# Fitting a minibinder to the acidic face of a cupin protein

An acidic surface poses a chemical problem for a binder: its carboxylates are well solvated, and covering them costs energy unless new partners replace the water. The site studied here, on a cupin domain-containing protein from Actinomycetes, mixed aspartates and a glutamate with small nonpolar and polar residues across strands and loops. The binder was an 81-residue helical minibinder. Every structure and binding outcome below was computed, and none was measured.

Target sequence: MSDENTGSTGEIQLDNGVFRVTRWTIQPNGVIPMHKHEYEYVVIPMVTDAMHVRNSDGTSIVADLEAGVSYTRAAGSEHEVSNPDGTDDIVFVEVERL

Starting design: NVKLSASQEYLLRMVRLMIADLERNGRDSTKYRALLAELERYQRNGTPEAVKKAFKAIRKRFHALIAADGLRPALQRLRQQ

Computed backbone of the complex, before any changes:
């Protein structure tokens, strides 16, 4: 997922075997390609912005991020996340409960 | 008029729903109507690039107002419509 051609970067900040914490940055027009989450996780937005989520079944939603306002996602979701309206980076932290 | 992206249309929808909810409950909607007027003005008179920049800035202001007014529960309820 740290492919320069996607316009996104995932930086693992820590992994202690219980929690894995990754900071994601999606540049303007960038994407985190289709991926599946094996673990339940918390999303902690670092900016207030909207990102597009396309699920593996073809449905799409707008994720309306508010900086510092966290939410959870269940294990098993499979999606692509993008920043198609971008003038700024989208930045969020994911905390996975391994 | 500028053709809006999905996230730009979503912002307009949420601002309009919040205004309707506030007014239905007899609450002051003035700050939110001001945001809506700005969004509509950019859509009418802007370029795609100007709209993109303005909508992102107004999205931040919208969420700041929601937080200041204690309206996150209302916003969450409206998102489910």
């Amino acid at each position: 997922m740290s492919d320069e051609n996607t316009g996104s970067t995932g930086e693992i900040q820590l992994d202690n075997g219980v929690f894995r914490v990754t900071r994601w940055t999606i540049q303007p027009n960038g994407v985190i390609p289709m991926h599946k989450h094996e673990y339940e996780y918390v999303v902690i937005p670092m900016v207030t912005d909207a990102m597009h989520v396309r699920n593996s079944d073809g449905t799409s939603i707008v994720a309306d991020l508010e900086a510092g306002v966290s939410y959870t996602r269940a294990a098993g979701s499979e999606h692509e996340v993008s920043n198609p309206d971008g003038t700024d980076d989208i930045v969020f932290v994911e905390v996975e409960r391994l | 008029n500028v053709k809006l992206s999905a996230s730009q249309e979503y912002l307009l929808r949420m601002v309009r729903l919040m205004i309707a909810d506030l007014e239905r409950n007899g609450r002051d909607s003035t700050k939110y109507r001001a945001l809506l007027a700005e969004l509509e003005r950019y859509q009418r008179n802007g370029t795609p690039e100007a709209v993109k920049k303005a909508f992102k800035a107004i999205r931040k202001r919208f969420h700041a107002l929601i937080a200041a007014d204690g309206l996150r529960p209302a916003l969450q309820r409206l998102r489910q419509q």

The starting design met the target mainly through helices 1, 3 and 4. It served as the first running best, and each round's mutations were made on the running best at that point.

## Round 1: alanine 67 to aspartate

Alanine 67 to aspartate was modeled, and it appeared to impair binding. Binder Ala67, in helix 3, had only grazed target Glu66, and the variant could not be placed reliably on the target. Repulsion between neighboring carboxylates was a plausible cause. Ala67 stayed.

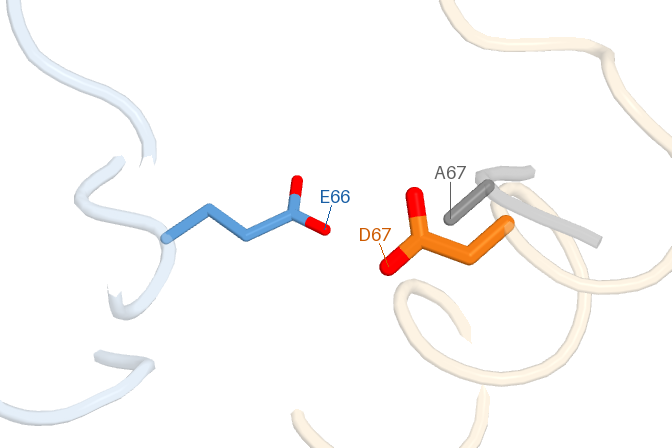
Alanine 67 to aspartate near Glu66, with the old side chain in gray, the new one in orange and target residues in blue. The close-ups each come from a single predicted structure, whose polar contacts are dashed; the text counts only contacts that most of the models share.

## Round 2: arginine 72 to asparagine

The binder bearing arginine 72 to asparagine was predicted to engage the target less tightly than the running best. From helix 4, Arg72 had formed a salt bridge with target Glu66 and rested against Val69. The variant gave no dependable binding geometry, perhaps because a neutral amide could not replace that charge pair. Arg72 was retained.

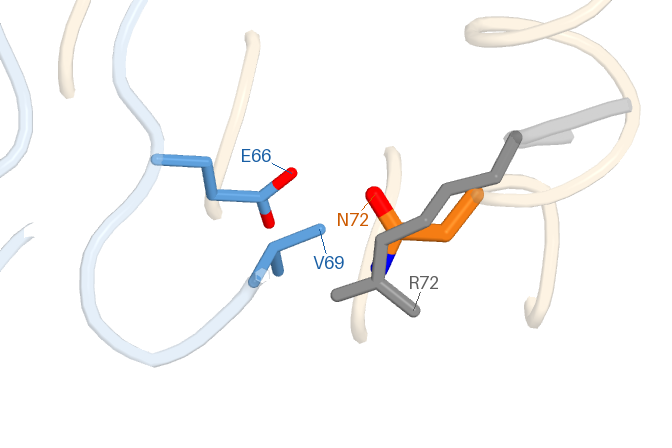
Arginine 72 to asparagine, with target Glu66 and Val69.

## Round 3: serine 7 to tyrosine

The serine 7 to tyrosine variant engaged the target less strongly in the prediction. Ser7, in helix 1, had hydrogen-bonded to target Asp85. With tyrosine, the binder's placement became uncertain, suggesting that the large ring was hard to accommodate. The mutation was dropped.

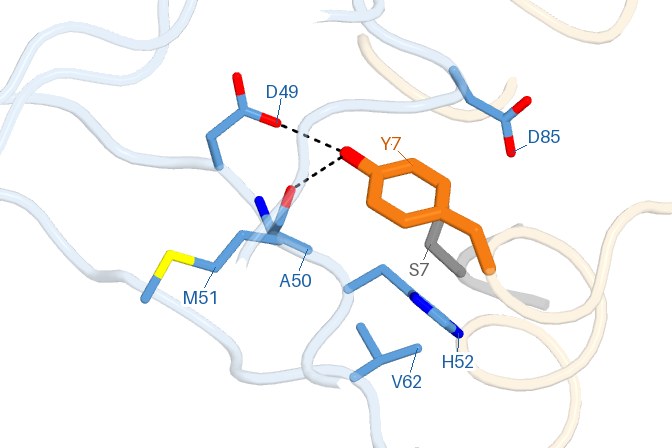
Serine 7 to tyrosine, with target Asp49, Ala50, Met51, His52, Val62 and Asp85.

## Round 4: serine 7 to isoleucine

Introduced into the running best, serine 7 to isoleucine produced a predicted gain in binding. The hydrogen bond to target Asp85 disappeared, as did binder Lys56's contact with that residue, but Ile7 nestled against target Ala50, Met51, Val62, Pro84 and Asp85. Covering this largely nonpolar patch with a branched aliphatic side chain probably outweighed the polar bond. Ile7 was carried forward.

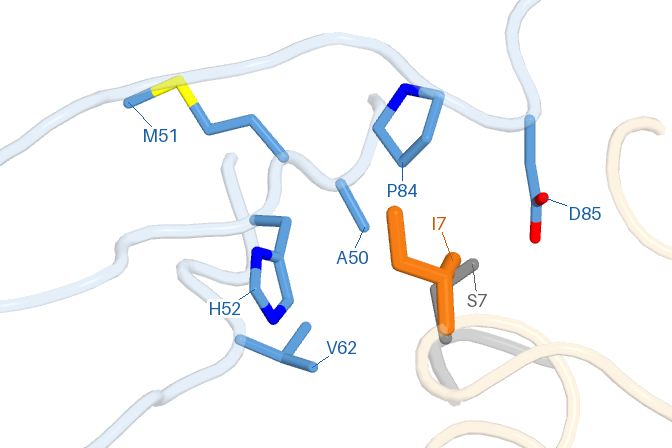
Serine 7 to isoleucine, with target Ala50, Met51, His52, Val62, Pro84 and Asp85.

## Round 5: isoleucine 7 to phenylalanine

Modeled next was isoleucine 7 to phenylalanine, which appeared to impair binding severely. Ile7's snug fit around target Ala50, Val62 and Pro84 gave way to a complex with no trustworthy arrangement. Both side chains are hydrophobic, so size and shape seemed the likelier problem. Ile7 remained.

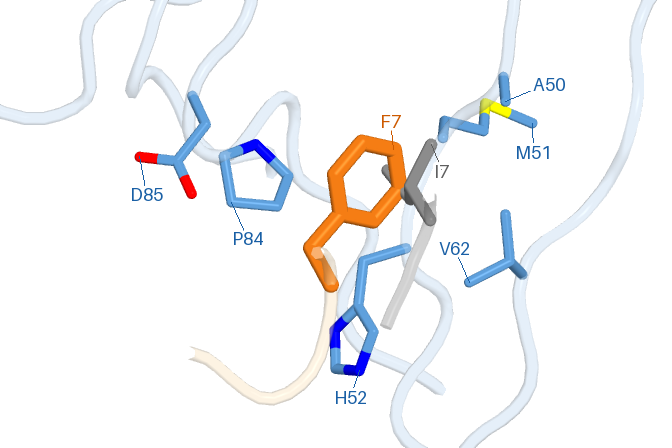
Isoleucine 7 to phenylalanine, with target Ala50, Met51, His52, Val62, Pro84 and Asp85.

## Round 6: tyrosine 10 to threonine and lysine 60 to alanine

With tyrosine 10 to threonine and lysine 60 to alanine, the binder was expected to engage the target less tightly. Tyr10, in helix 1, had covered target Val62 and Asp64, whereas threonine reached only Val62. In helix 3, Lys60 had brushed target Thr48 and Asp88, and alanine brushed only Thr48. Binder Lys56 gained a salt bridge with Asp88. Lost coverage of Asp64 may have mattered, but the mutations were not separated, and neither was kept.

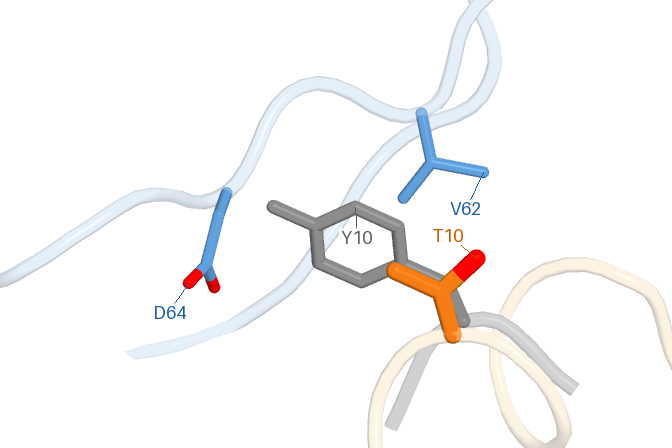
Tyrosine 10 to threonine, with target Val62 and Asp64.

## Round 7: lysine 31 to glutamate

The lysine 31 to glutamate variant was computed to engage the target about as strongly as the running best. Neither side chain at this helix 2 position made a lasting target contact, which probably explained why the charge reversal was tolerated. The running best was unchanged.

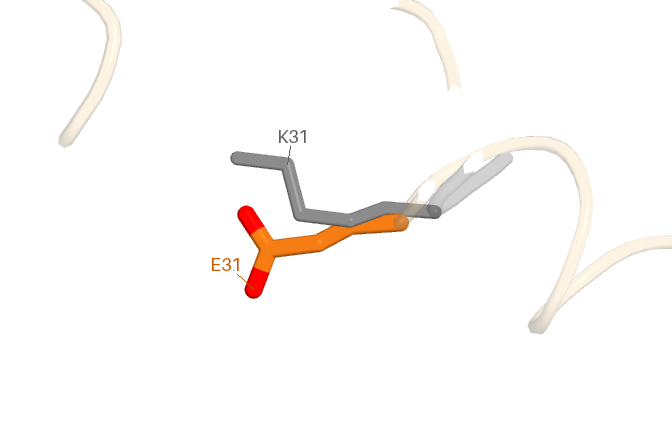
Lysine 31 to glutamate, with no target residue close enough to be drawn.

## Round 8: lysine 52 to tyrosine

Lysine 52 to tyrosine produced a loss in predicted binding. Binder Lys52, in helix 3, had leaned on target Asp85. Tyrosine spread across Asp85, Gly86 and Thr87 and hydrogen-bonded to the Thr87 backbone, while binder Ser5 lost its hydrogen bond to Asp85. The ring may have crowded this loop, though the contacts alone did not settle it. Lys52 stayed.

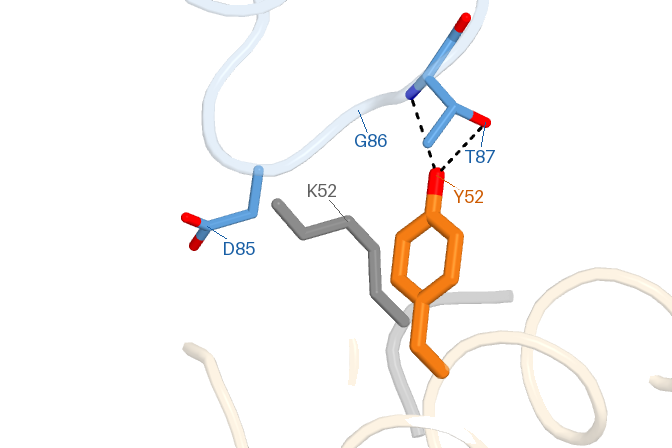
Lysine 52 to tyrosine, with target Asp85, Gly86 and Thr87.

## Round 9: alanine 6 to leucine and lysine 60 to glutamate

Alanine 6 to leucine was modeled with lysine 60 to glutamate, and the pair appeared to leave binding essentially unaffected. In helix 1, Ala6 had just reached target Val62, while leucine lay against both His52 and Val62. Glu60 kept a light touch on target Thr48 but none on Asp88, which paired with binder Lys56. The mutations could have been individually neutral or mutually offsetting. Neither was adopted.

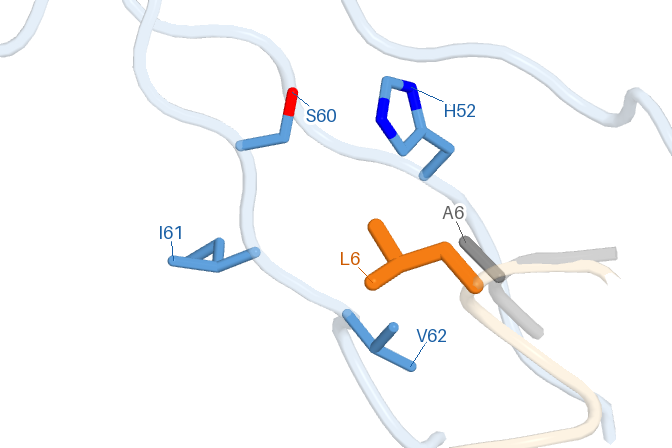
Alanine 6 to leucine, with target His52, Ser60, Ile61 and Val62.

## Round 10: arginine 79 to tryptophan

The binder bearing arginine 79 to tryptophan was predicted to engage the target less tightly. Arg79, in helix 4, had lain against target Asp64 in a salt bridge, and tryptophan scarcely reached that residue. Binder Tyr10 gained a hydrogen bond to Asp64, which apparently did not compensate for the missing positive charge. The mutation was discarded.

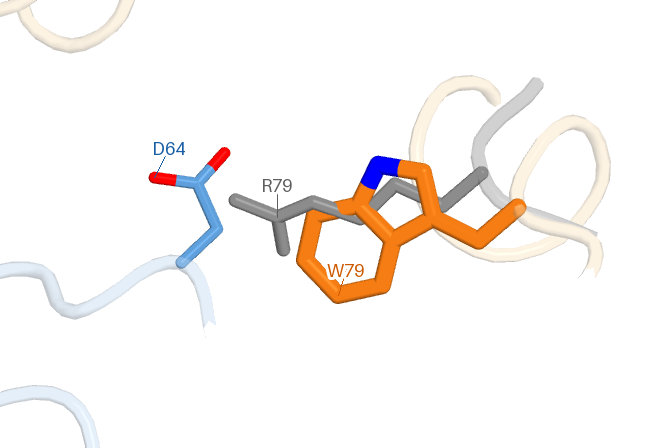
Arginine 79 to tryptophan, with target Asp64.

## Round 11: lysine 60 to leucine

In the model, the lysine 60 to leucine variant engaged the target about as strongly as the running best. Leucine settled against target Thr48, replacing lysine's glancing contacts with Thr48 and Asp88. Position 60 therefore seemed permissive in this design, with little to gain from nonpolar contact. Lys60 was retained.

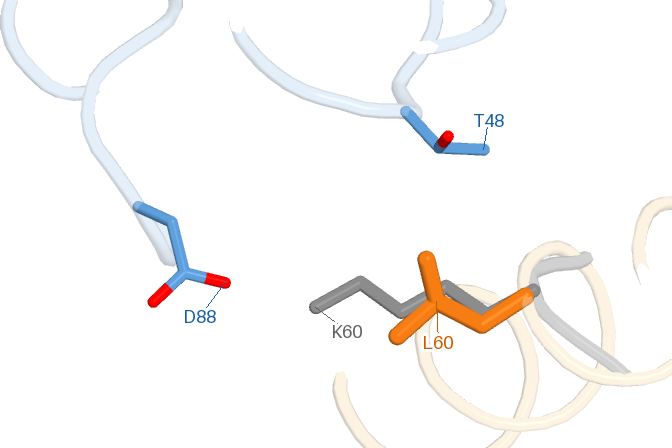
Lysine 60 to leucine, with target Thr48 and Asp88.

## Round 12: histidine 63 to tyrosine

Placed in the running best, histidine 63 to tyrosine produced a computed loss in binding. His63, in helix 3, had rested on target Thr48 and hydrogen-bonded to Asp64. Tyrosine kept both interactions and added close contact with Asp64 and Glu66, while binder Arg59 gained a salt bridge with Asp64. These contacts did not explain the loss, although shielding carboxylates from water may have carried a cost. His63 stayed.

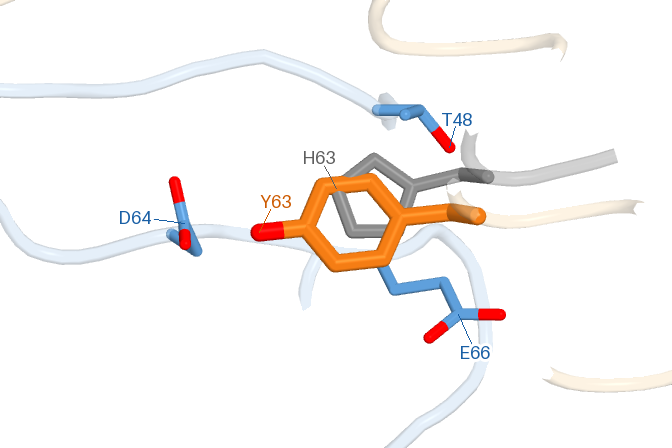
Histidine 63 to tyrosine, with target Thr48, Asp64 and Glu66.

## Round 13: tyrosine 10 to histidine

When tyrosine 10 to histidine was modeled, it appeared to enhance binding. His10 preserved tyrosine's contacts with target Val62 and Asp64 and added a hydrogen bond to Asp64, while binder His63 lost its own bond to that aspartate. The compact imidazole probably suited this boundary between a nonpolar residue and an acidic one. His10 joined the running best.

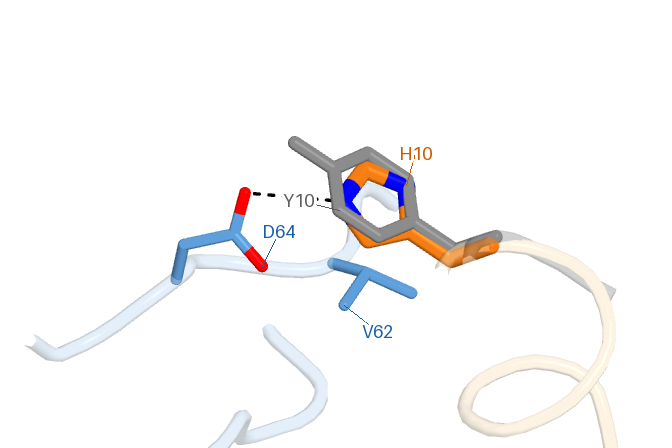
Tyrosine 10 to histidine, with target Val62 and Asp64.

## Round 14: lysine 56 to threonine

The binder bearing lysine 56 to threonine was expected to engage the target more tightly. This helix 3 position traded a salt bridge with target Asp49 for a hydrogen bond to Thr87, and binder Lys60 gained a hydrogen bond to the backbone of target Thr48. A short, neutral side chain may have let the helix seat better against these loops, even at the price of a charge pair. Thr56 was carried forward.

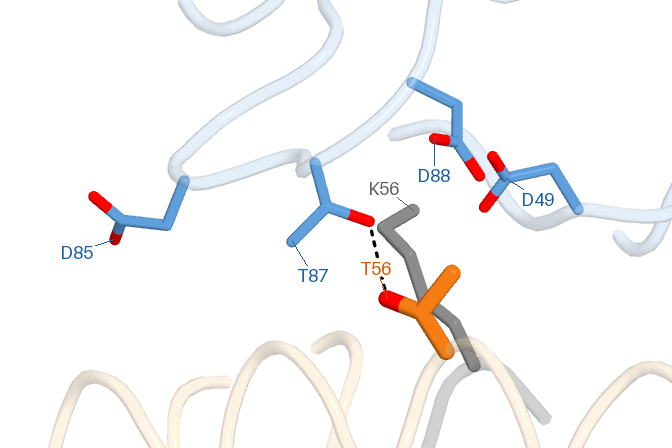
Lysine 56 to threonine, with target Asp49, Asp85, Thr87 and Asp88.

## Round 15: lysine 52 to alanine and arginine 79 to lysine

The variant combining lysine 52 to alanine with arginine 79 to lysine engaged the target more strongly in the prediction. Ala52 only skimmed target Asp85 and Thr87, where lysine had pressed against them. Lys79 preserved the salt bridge with target Asp64 without arginine's broader contact. Binder Met14 came against Asp64, His10 kept only its hydrogen bond there, and Arg59 lost a salt bridge with target Asp49. Reduced bulk may have eased the fit, but neither mutation could be credited alone. Both were kept.

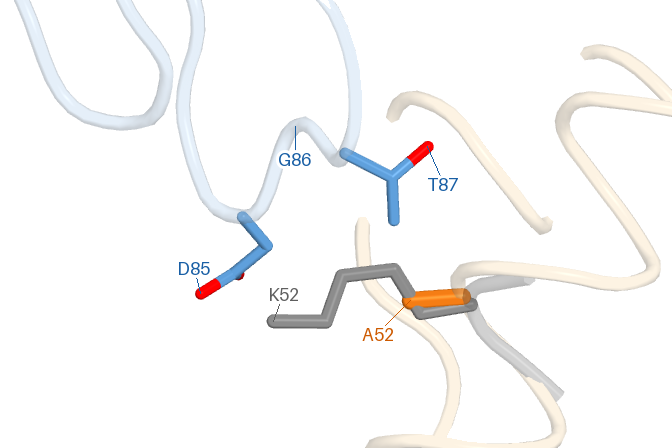
Lysine 52 to alanine, with target Asp85, Gly86 and Thr87.

## Round 16: arginine 72 to tyrosine

Arginine 72 to tyrosine produced a large predicted loss in binding. The ring lay against target Glu66 and Val69, but the salt bridge with Glu66 was gone. Elsewhere, binder Ser5, His10 and Arg59 regained contacts with target Asp85, Asp64 and Asp49, respectively, while Met14 left Asp64 and Lys60 lost its bond to the Thr48 backbone. Together with the asparagine result, this suggested that position 72 needed its positive charge. Arg72 remained.

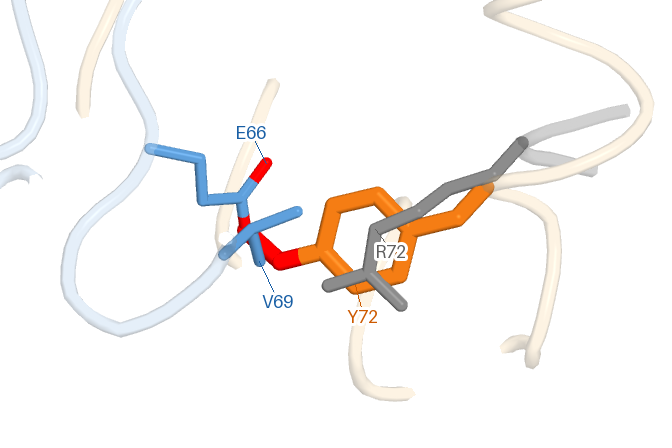
Arginine 72 to tyrosine, with target Glu66 and Val69.

## Round 17: threonine 56 to glutamate

Threonine 56 to glutamate, once modeled, appeared to impair binding sharply. Glutamate retained a hydrogen bond to target Thr87, contacted Gly86 and Thr87, and added bonds to the backbone of Thr87 and Asp88. It also put a negative charge close to target Asp49 and Asp88, and that repulsion probably overwhelmed the added interactions. Thr56 was retained.

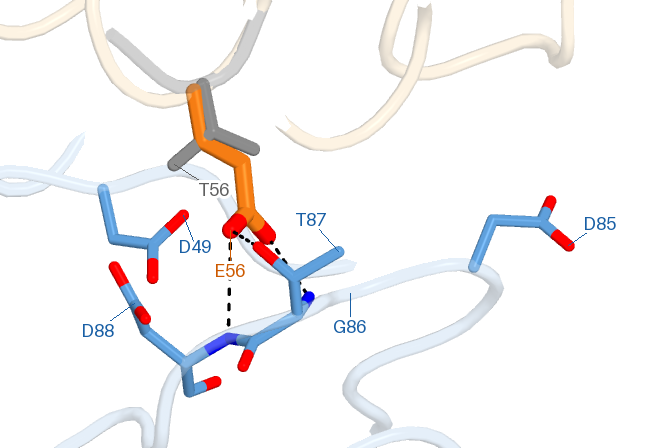
Threonine 56 to glutamate, with target Asp49, Asp85, Gly86, Thr87 and Asp88.

## Round 18: histidine 10 to tyrosine

The binder bearing histidine 10 to tyrosine was computed to engage the target far less tightly. Tyrosine covered target Val62 and Asp64 but lacked histidine's hydrogen bond to Asp64. Around that aspartate, binder His63 exchanged close contact for a hydrogen bond, Lys79 gained contact and Met14 lost it. Binder Arg59 also regained its salt bridge with target Asp49. The reversal supported the inference that the smaller ring paired better with Asp64, and His10 stayed.

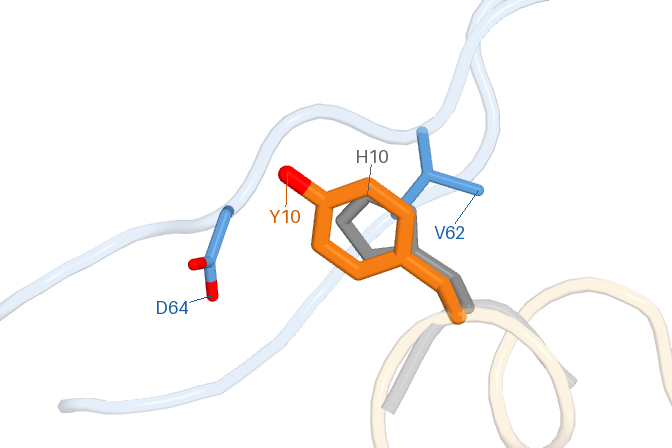
Histidine 10 to tyrosine, with target Val62 and Asp64.

## Round 19: isoleucine 7 to tyrosine

The isoleucine 7 to tyrosine variant was predicted to engage the target far less strongly. Ile7 had fitted against target Ala50, Met51, His52, Val62 and Pro84. Tyrosine lay instead against Asp85 and Gly86, and binder Ser5 gained contact with Asp85. As with the earlier aromatic mutations here, the ring seemed unable to fit the nonpolar patch. Ile7 was kept.

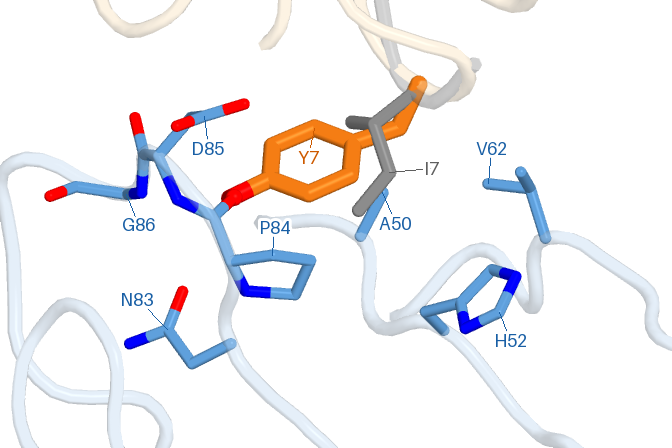
Isoleucine 7 to tyrosine, with target Ala50, His52, Val62, Asn83, Pro84, Asp85 and Gly86.

## The final design and the target's preferences

The overall best was the design from round 15, carrying Ile7, His10, Ala52, Thr56 and Lys79. Its interface was modeled with confidence, and its predicted binding was far better than that of the starting design.

Final design: NVKLSAIQEHLLRMVRLMIADLERNGRDSTKYRALLAELERYQRNGTPEAVAKAFTAIRKRFHALIAADGLRPALQRLKQQ

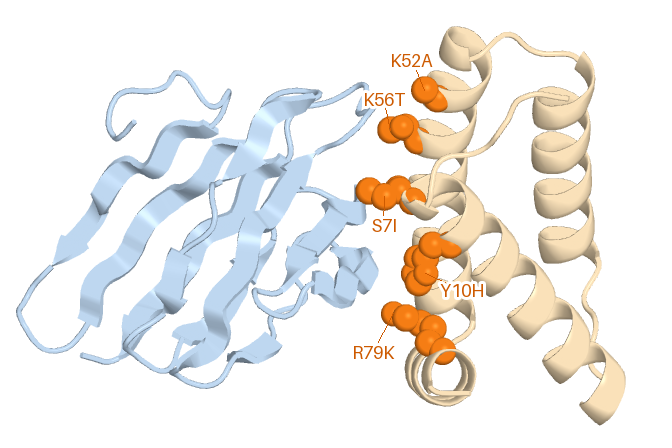
The whole final complex, with the target in pale blue, the binder in pale orange and side chains that differ from the start as orange spheres.

The predictions favored a branched aliphatic side chain at binder position 7, where isoleucine covered target Ala50, Met51, His52, Val62 and Pro84. They favored histidine at position 10, against target Val62 and bonded to Asp64, and a small, neutral hydrogen-bonding residue at position 56, facing target Thr87. Positive charge was preferred at binder positions 72 and 79, opposite target Glu66 and Asp64, respectively.

Histidine was favored over tyrosine at binder position 63, where it lay across target Thr48, Asp64 and Glu66. Binder Met14 against target Asp64 and binder Arg59 against target Asp49 and Ala50 supported the interface but were never varied. Binder Lys60 finally bonded to the target's Thr48 backbone and paired with Asp88, though it had tolerated leucine earlier. Alanine at binder position 52 was favored only in combination with Lys79.

The predictions argued against acidic residues at binder positions 56 and 67, beside the target's carboxylates, and against the large aromatic side chains tried at positions 7, 10, 52, 63, 72 and 79. Added contacts repeatedly accompanied weaker predicted binding, so matching size and charge appeared to matter more than touching more of the target.